Designing a nanobody against pilus assembly protein CpaE

Target, CpaE from Actinomycetes: MITVEQAKRLRKAGALWVPGAGDRFLVPDRDMDDDVFVVSDMTVEVHDYPGGKVIGFNGTTEWALDSIEQREVIWLPREEQLRTLLGNQFVSLTATGDGYTVRTQAGEYTATDAEQAYAEALLDLLEG

Starting nanobody, numbered sequentially along the chain: QVQLQESGGGLVQAGGSLRLSCTASGRTSSLSSMGWFRQAPGKEREFVATVLLSNGIADYADSVKGRFTISRDNAKNTVYLQMNSLKPEDTAVYYCAASKIGLVYLESHYNYWGQGTQVTVSS

Co-folded model of the target and the binder:
Amino acid sequence: MITVEQAKRLRKAGALWVPGAGDRFLVPDRDMDDDVFVVSDMTVEVHDYPGGKVIGFNGTTEWALDSIEQREVIWLPREEQLRTLLGNQFVSLTATGDGYTVRTQAGEYTATDAEQAYAEALLDLLEG
Amino acid sequence: QVQLQESGGGLVQAGGSLRLSCTASGRTSSLSSMGWFRQAPGKEREFVATVLLSNGIADYADSVKGRFTISRDNAKNTVYLQMNSLKPEDTAVYYCAASKIGLVYLESHYNYWGQGTQVTVSS
Repeated sequence: MITVEQAKRLRKAGALWVPGAGDRFLVPDRDMDDDVFVVSDMTVEVHDYPGGKVIGFNGTTEWALDSIEQREVIWLPREEQLRTLLGNQFVSLTATGDGYTVRTQAGEYTATDAEQAYAEALLDLLEG
Repeated sequence: QVQLQESGGGLVQAGGSLRLSCTASGRTSSLSSMGWFRQAPGKEREFVATVLLSNGIADYADSVKGRFTISRDNAKNTVYLQMNSLKPEDTAVYYCAASKIGLVYLESHYNYWGQGTQVTVSS
């Protein structure tokens, strides 16, 4: 899985998240930093309110986690989502011993987890 | 490498509609997303909308959400901005922009820019 540090860097670097069913996120600074949440297709809602967007659960903004604003959460992109954001910059993914190498037109990025290799590739383009 | 050409700007009364077009030429296969920015007189250029060319997922600035719709026609290398319920505050030069990266909203992530098209919304 992408690291929390990489996910925080992606958000700071300006990666856009359009929430959809199956997307993963964490809620920092609410004693839930170690919990990974998944958007359900029964509860996939982004609510526009003054001051920002709010992610609702179970079709309301009042269930379980209260009205958590989208700017308060950190998206944890999946491998496929990271590859889609790389777009035509993506060249290949190669398994290498105990890890993976993502190659883009800008360089090569190696990690033990493929999502982490994709995330470093995307971060290099965004922070560049 | 890539050239962008906007069209469809003009003068419209408040409450009216306009449709902007942006056609990409050159090495368009390198593009992952296209979008629109705008700049009102005396203000900084601001994000309006973006669309991912591969699947059509789009996002919008809060000030235009519900009124503007971005769409793409990959066969024509063209994106459109349908602008409805126009307000005098929408008066600006609208710039088409294209990125090699997916959905991004910062100017620094857009590699290619059009020359801009004027939209004027009269009260």

All structures and effects on binding described here are a model's predictions, not measurements.

1. How does the replacement S29E alter the binder's interaction with the target? The predicted interaction is essentially unaltered. Serine and glutamate at this CDR1 position both hydrogen-bond to target N88 through their backbone, which may explain why the swap matters little. The starting design remains the incumbent, the best so far.

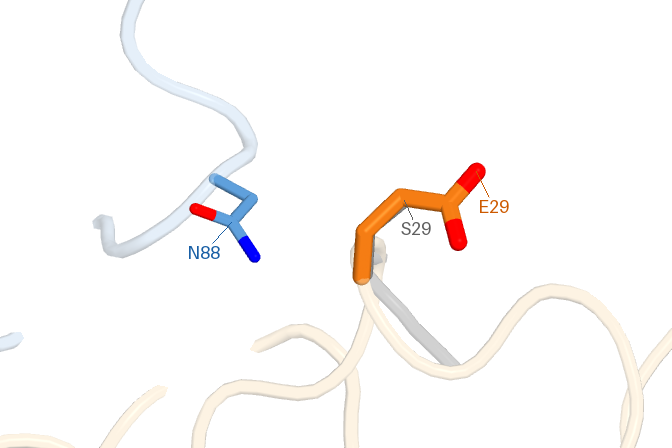
S29E beside target N88, with the old side chain gray, the new one orange and target residues blue. These views use one predicted model apiece and draw its polar contacts as dashes; a bond that most other predictions lack is treated as absent in the text.

2. Do S30L, L106K, E107S and H109N weaken or strengthen the binder's grip? They strengthen it in the model, and all four enter the incumbent. In CDR3, K106 keeps leucine's contact with target G14, adds target A13 and hydrogen-bonds to the backbone of target K12. N109 retains a bond to the backbone of target A13 but loses target L126. The binder's unchanged Y105 gains bonds to the backbone of target R11 and G14, while positions 30 and 107 make little or no contact. The added hydrogen bonds plausibly help, but no single replacement can take the credit.

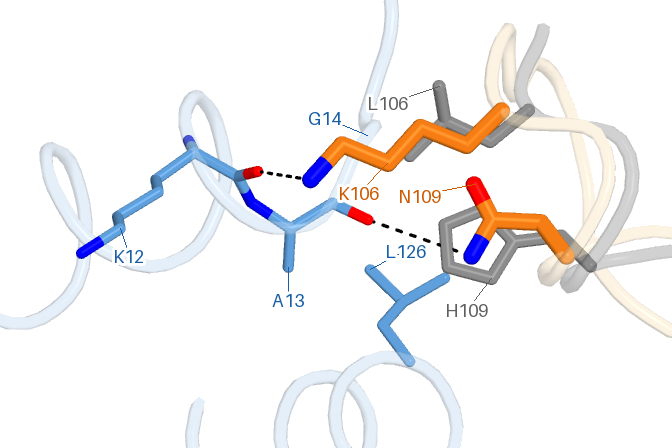
H109N and L106K with target K12, A13, G14 and L126.

3. Do S29V, S32V, I101F and L103F make the binder stick better? No, predicted binding is far worse, and the incumbent stays. In its CDR3, I101 rests against target L125 and L126, and L103 against target L16. Phenylalanines may be too bulky here, but the variant cannot be placed reliably, and the CDR1 valines could also contribute.

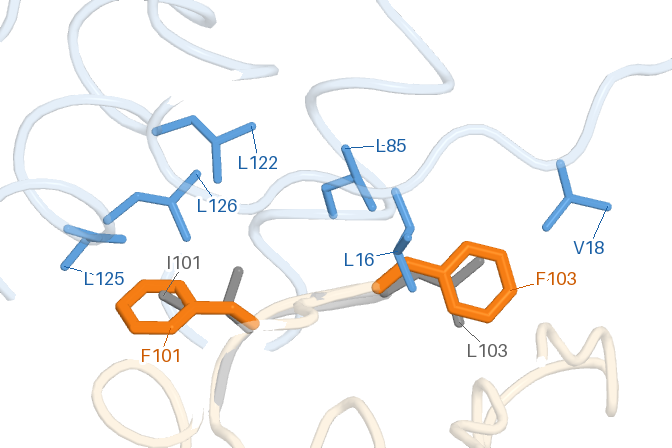
L103F and I101F, laid onto the incumbent's pose, near target L16, L85, L125 and L126.

4. How does L103H alone alter the interaction? The predicted interaction is greatly diminished, so leucine stays. Binder L103 both pairs its backbone with target L16 and nestles against it, whereas the histidine variant has no dependable placement. A polar ring probably suits this greasy spot poorly.

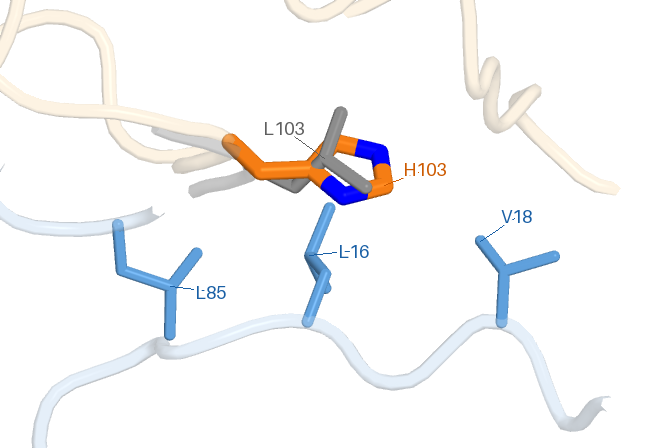
L103H with target L16, V18 and L85.

5. Do L30H, I101A, G102P and Y105A loosen or tighten the grip? They loosen the modelled grip sharply and are dropped. No clear binding arrangement emerges. The alanines remove side chains that met target L125, L126, G14 and L16, and proline could disrupt the backbone bond between binder G102 and target L85. Any of these might be responsible.

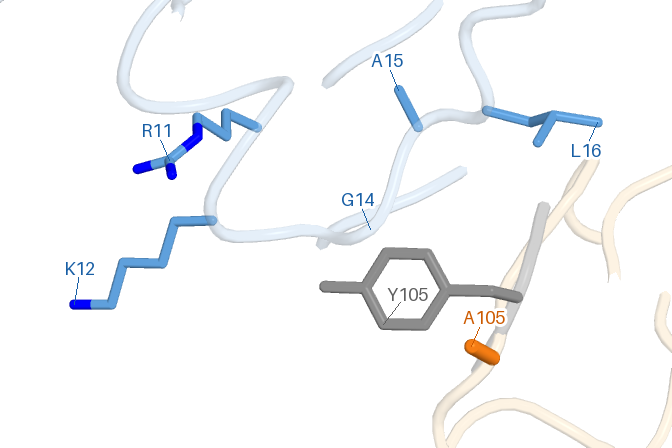
Y105A with target R11, G14 and L16.

6. Does the binder stick better with S32N and Y105I? No, computed binding is worse, and the incumbent stands. Its S32 only grazes target residues 86 to 88, while its Y105 bonds to target R11 and G14 and leans on target L16. Position 105 thus has more to lose, though the variant's contacts are too uncertain to settle the cause.

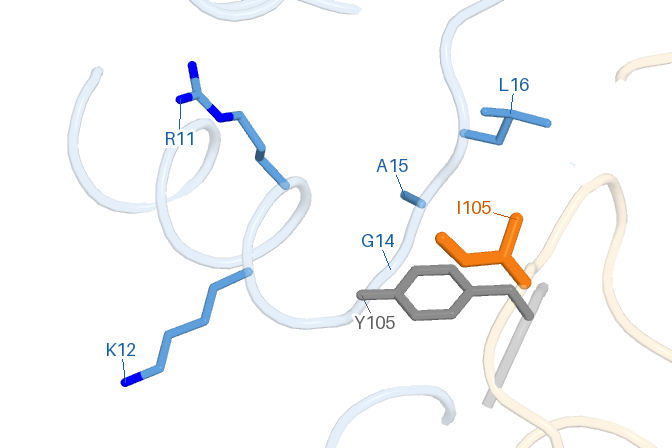
Y105I with target R11, G14 and L16.

7. What do L30D, L31F, I101L and G102R do to the interaction? They greatly diminish it in the prediction, and none is kept. Binder L30 and L31 merely brush target N88, whereas I101 and G102 lie against target leucines. A large, charged arginine may not fit in place of glycine, but with four changes and no trustworthy placement, that is conjecture.

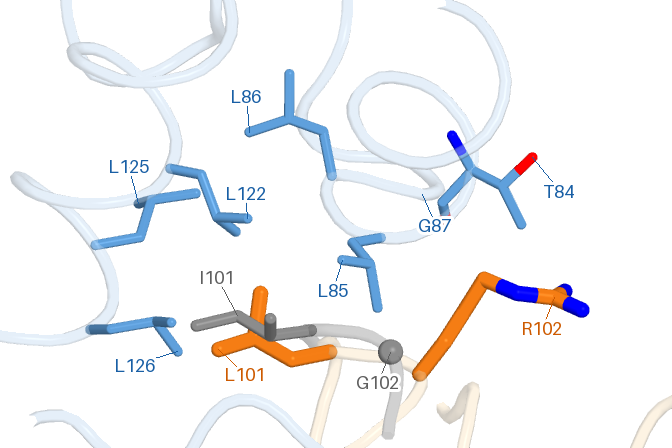
I101L and G102R with target L85, L86, L125 and L126.

8. Do L30I and L31P weaken or strengthen the grip? Neither: the expected grip is essentially unchanged, and the incumbent stays. Binder I30 gains a backbone bond to target N88 as binder S29 loses one, and P31 remains peripheral. The loop seems to trade one bond for another.

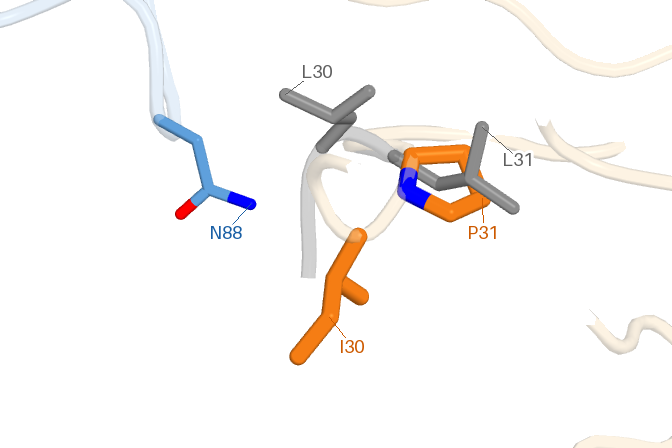
L30I and L31P near target N88, with the old binder laid onto the new pose.

9. Do S29G and Y105D make the binder stick better? Yes, predicted binding improves, and both join the incumbent. Binder G29 keeps the backbone bond to target N88. D105 preserves backbone pairing with target G14 and contact with target L16, but gives up tyrosine's packing against G14 and its bond to target R11. These contacts do not explain the gain.

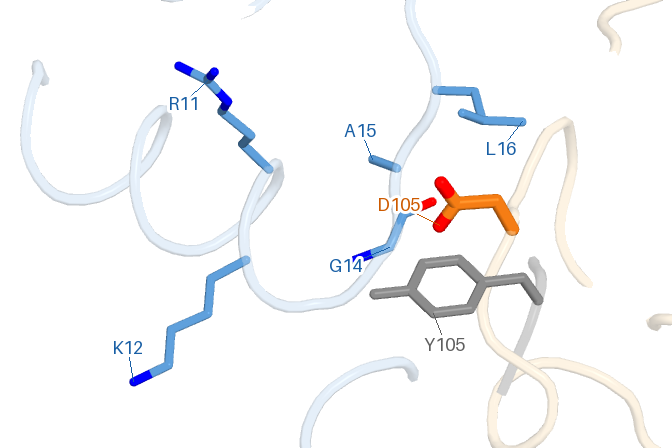
Y105D with target R11, G14 and L16.

10. How do G102L and V104F alter the interaction? The computed interaction is much diminished, and both are discarded. Binder G102 bonds to the backbone of target L85, and binder V104 sits against target G14. The variant finds no convincing placement, perhaps because such close approaches leave little room for larger side chains.

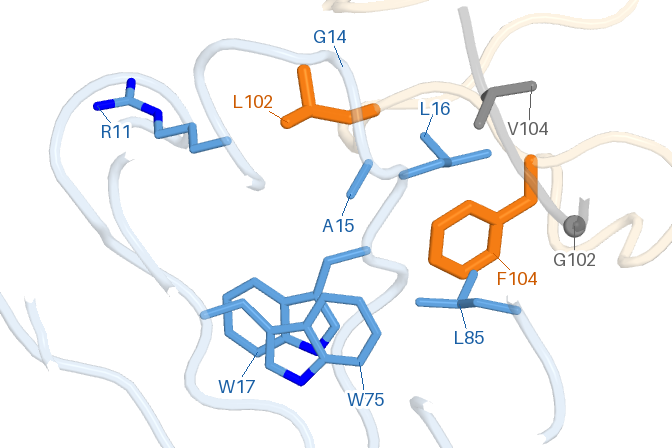
V104F and G102L with target G14, L16, W17, W75 and L85.

11. Is the grip weaker or stronger with G29W and N109D? It is predicted to be far weaker, so the incumbent holds. Its G29 bonds to target N88, and its N109 to the backbone of target A13; the variant's contacts are unresolved. Aspartate lacks asparagine's side-chain hydrogen-bond donor, and tryptophan adds considerable bulk, so either could be at fault.

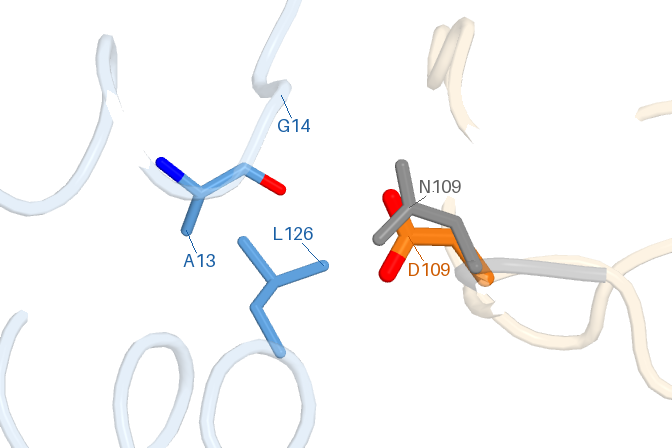
N109D with target A13, G14 and L126.

12. Does L30I alone help the binder stick? No, modelled binding stays roughly where it was, and leucine is retained. Both residues only skim target N88, so the branching of this side chain probably matters little.

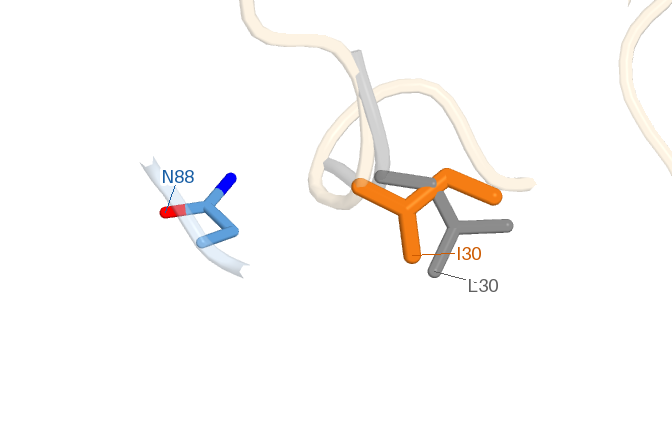
L30I beside target N88.

13. How does S32N alone alter the interaction? The predicted interaction is enhanced, and N32 enters the incumbent. Binder S32, which by now bonds to the backbone of target N88, gives way to a longer amide that reaches the backbone of target T84 and L85. This may anchor CDR1 better near the helix end. It also casts suspicion on Y105I in round 6, although the surrounding sequence differs.

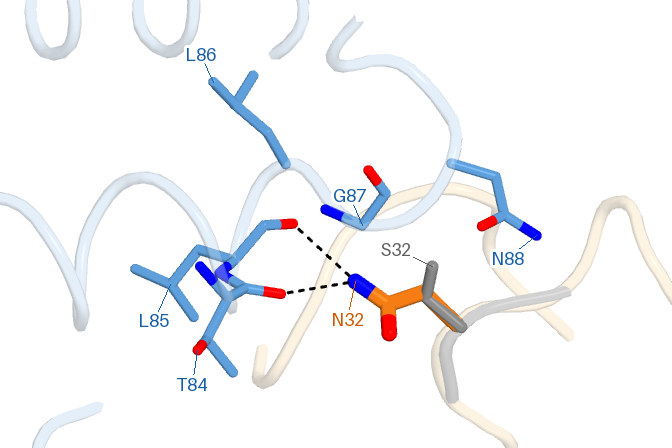
S32N with target T84, L85 and N88.

14. Do G29L, D59L, L103M and V104I weaken or strengthen the grip? They weaken it greatly in the model and are dropped. In the binder's CDR2, D59 touches target V18 and forms a salt bridge with target K53, which leucine cannot do. L103M and V104I reshape the side chains facing target L16 and G14. The variant's placement is uncertain, and these possible causes cannot be separated.

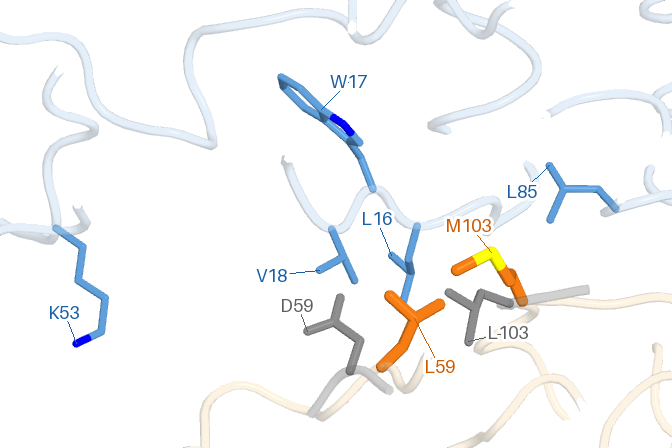
L103M and D59L with target L16, V18, K53 and L85.

15. Do L53F and V104T make the binder stick better? No, expected binding is far worse, and neither is kept. Binder T104 exchanges valine's packing against target G14 for a hydrogen bond to its backbone, while binder position 53 has no lasting target contact either way. Burying a polar group may be costly, or phenylalanine may disturb CDR2; the contacts do not say which.

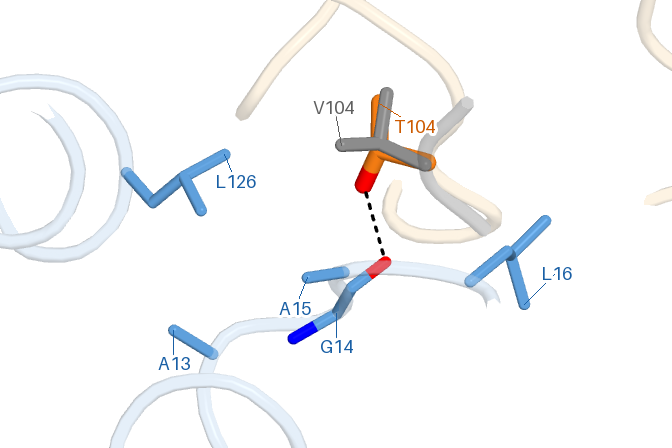
V104T with target A13, G14 and L16.

16. What does N32F do to the interaction? It leaves the predicted interaction about the same, so asparagine stays. The ring replaces hydrogen bonds with packing against target T84, G87 and N88. Binder L30 and K100 gain backbone bonds to target N88, and binder F47 meets target L16, but I101 loses target L126 and N109 its bond to target A13. Gains and losses appear to cancel.

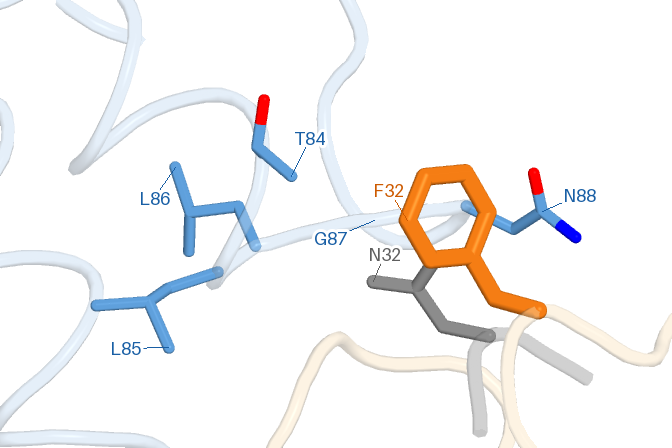
N32F with target T84, G87 and N88.

The best design is the incumbent from round 13, carrying S29G, S30L, S32N, Y105D, L106K, E107S and H109N. It is predicted to bind far better than the start, with moderate confidence in its interface.

Final sequence: QVQLQESGGGLVQAGGSLRLSCTASGRTGLLNSMGWFRQAPGKEREFVATVLLSNGIADYADSVKGRFTISRDNAKNTVYLQMNSLKPEDTAVYYCAASKIGLVDKSSNYNYWGQGTQVTVSS

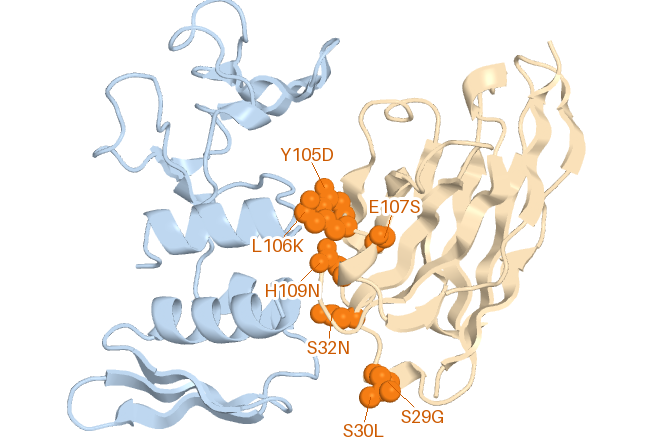
The whole final complex, with the target pale blue, the binder pale orange and side chains that differ from the start as orange spheres.

The predictions favor a CDR3 that combines backbone hydrogen bonds with compact nonpolar packing: I101 against target L125 and L126, G102 at target L85, L103 at target L16, and V104 at target G14. Farther along, they favor polar residues, with D105, K106 and N109 beside target residues 13 to 16, though none is tested alone. In CDR1, asparagine at position 32 beats serine and phenylalanine does about as well, while position 29 bonds through its backbone and accepts glycine, serine or glutamate. In CDR2, the favored design keeps I57 against target V18 and an acidic D59 opposite target K53.

Above all, the predictions argue against disturbing binder positions 101 to 104 with bulkier or more polar side chains. Every round that changes this stretch fares far worse, although only L103H isolates the effect.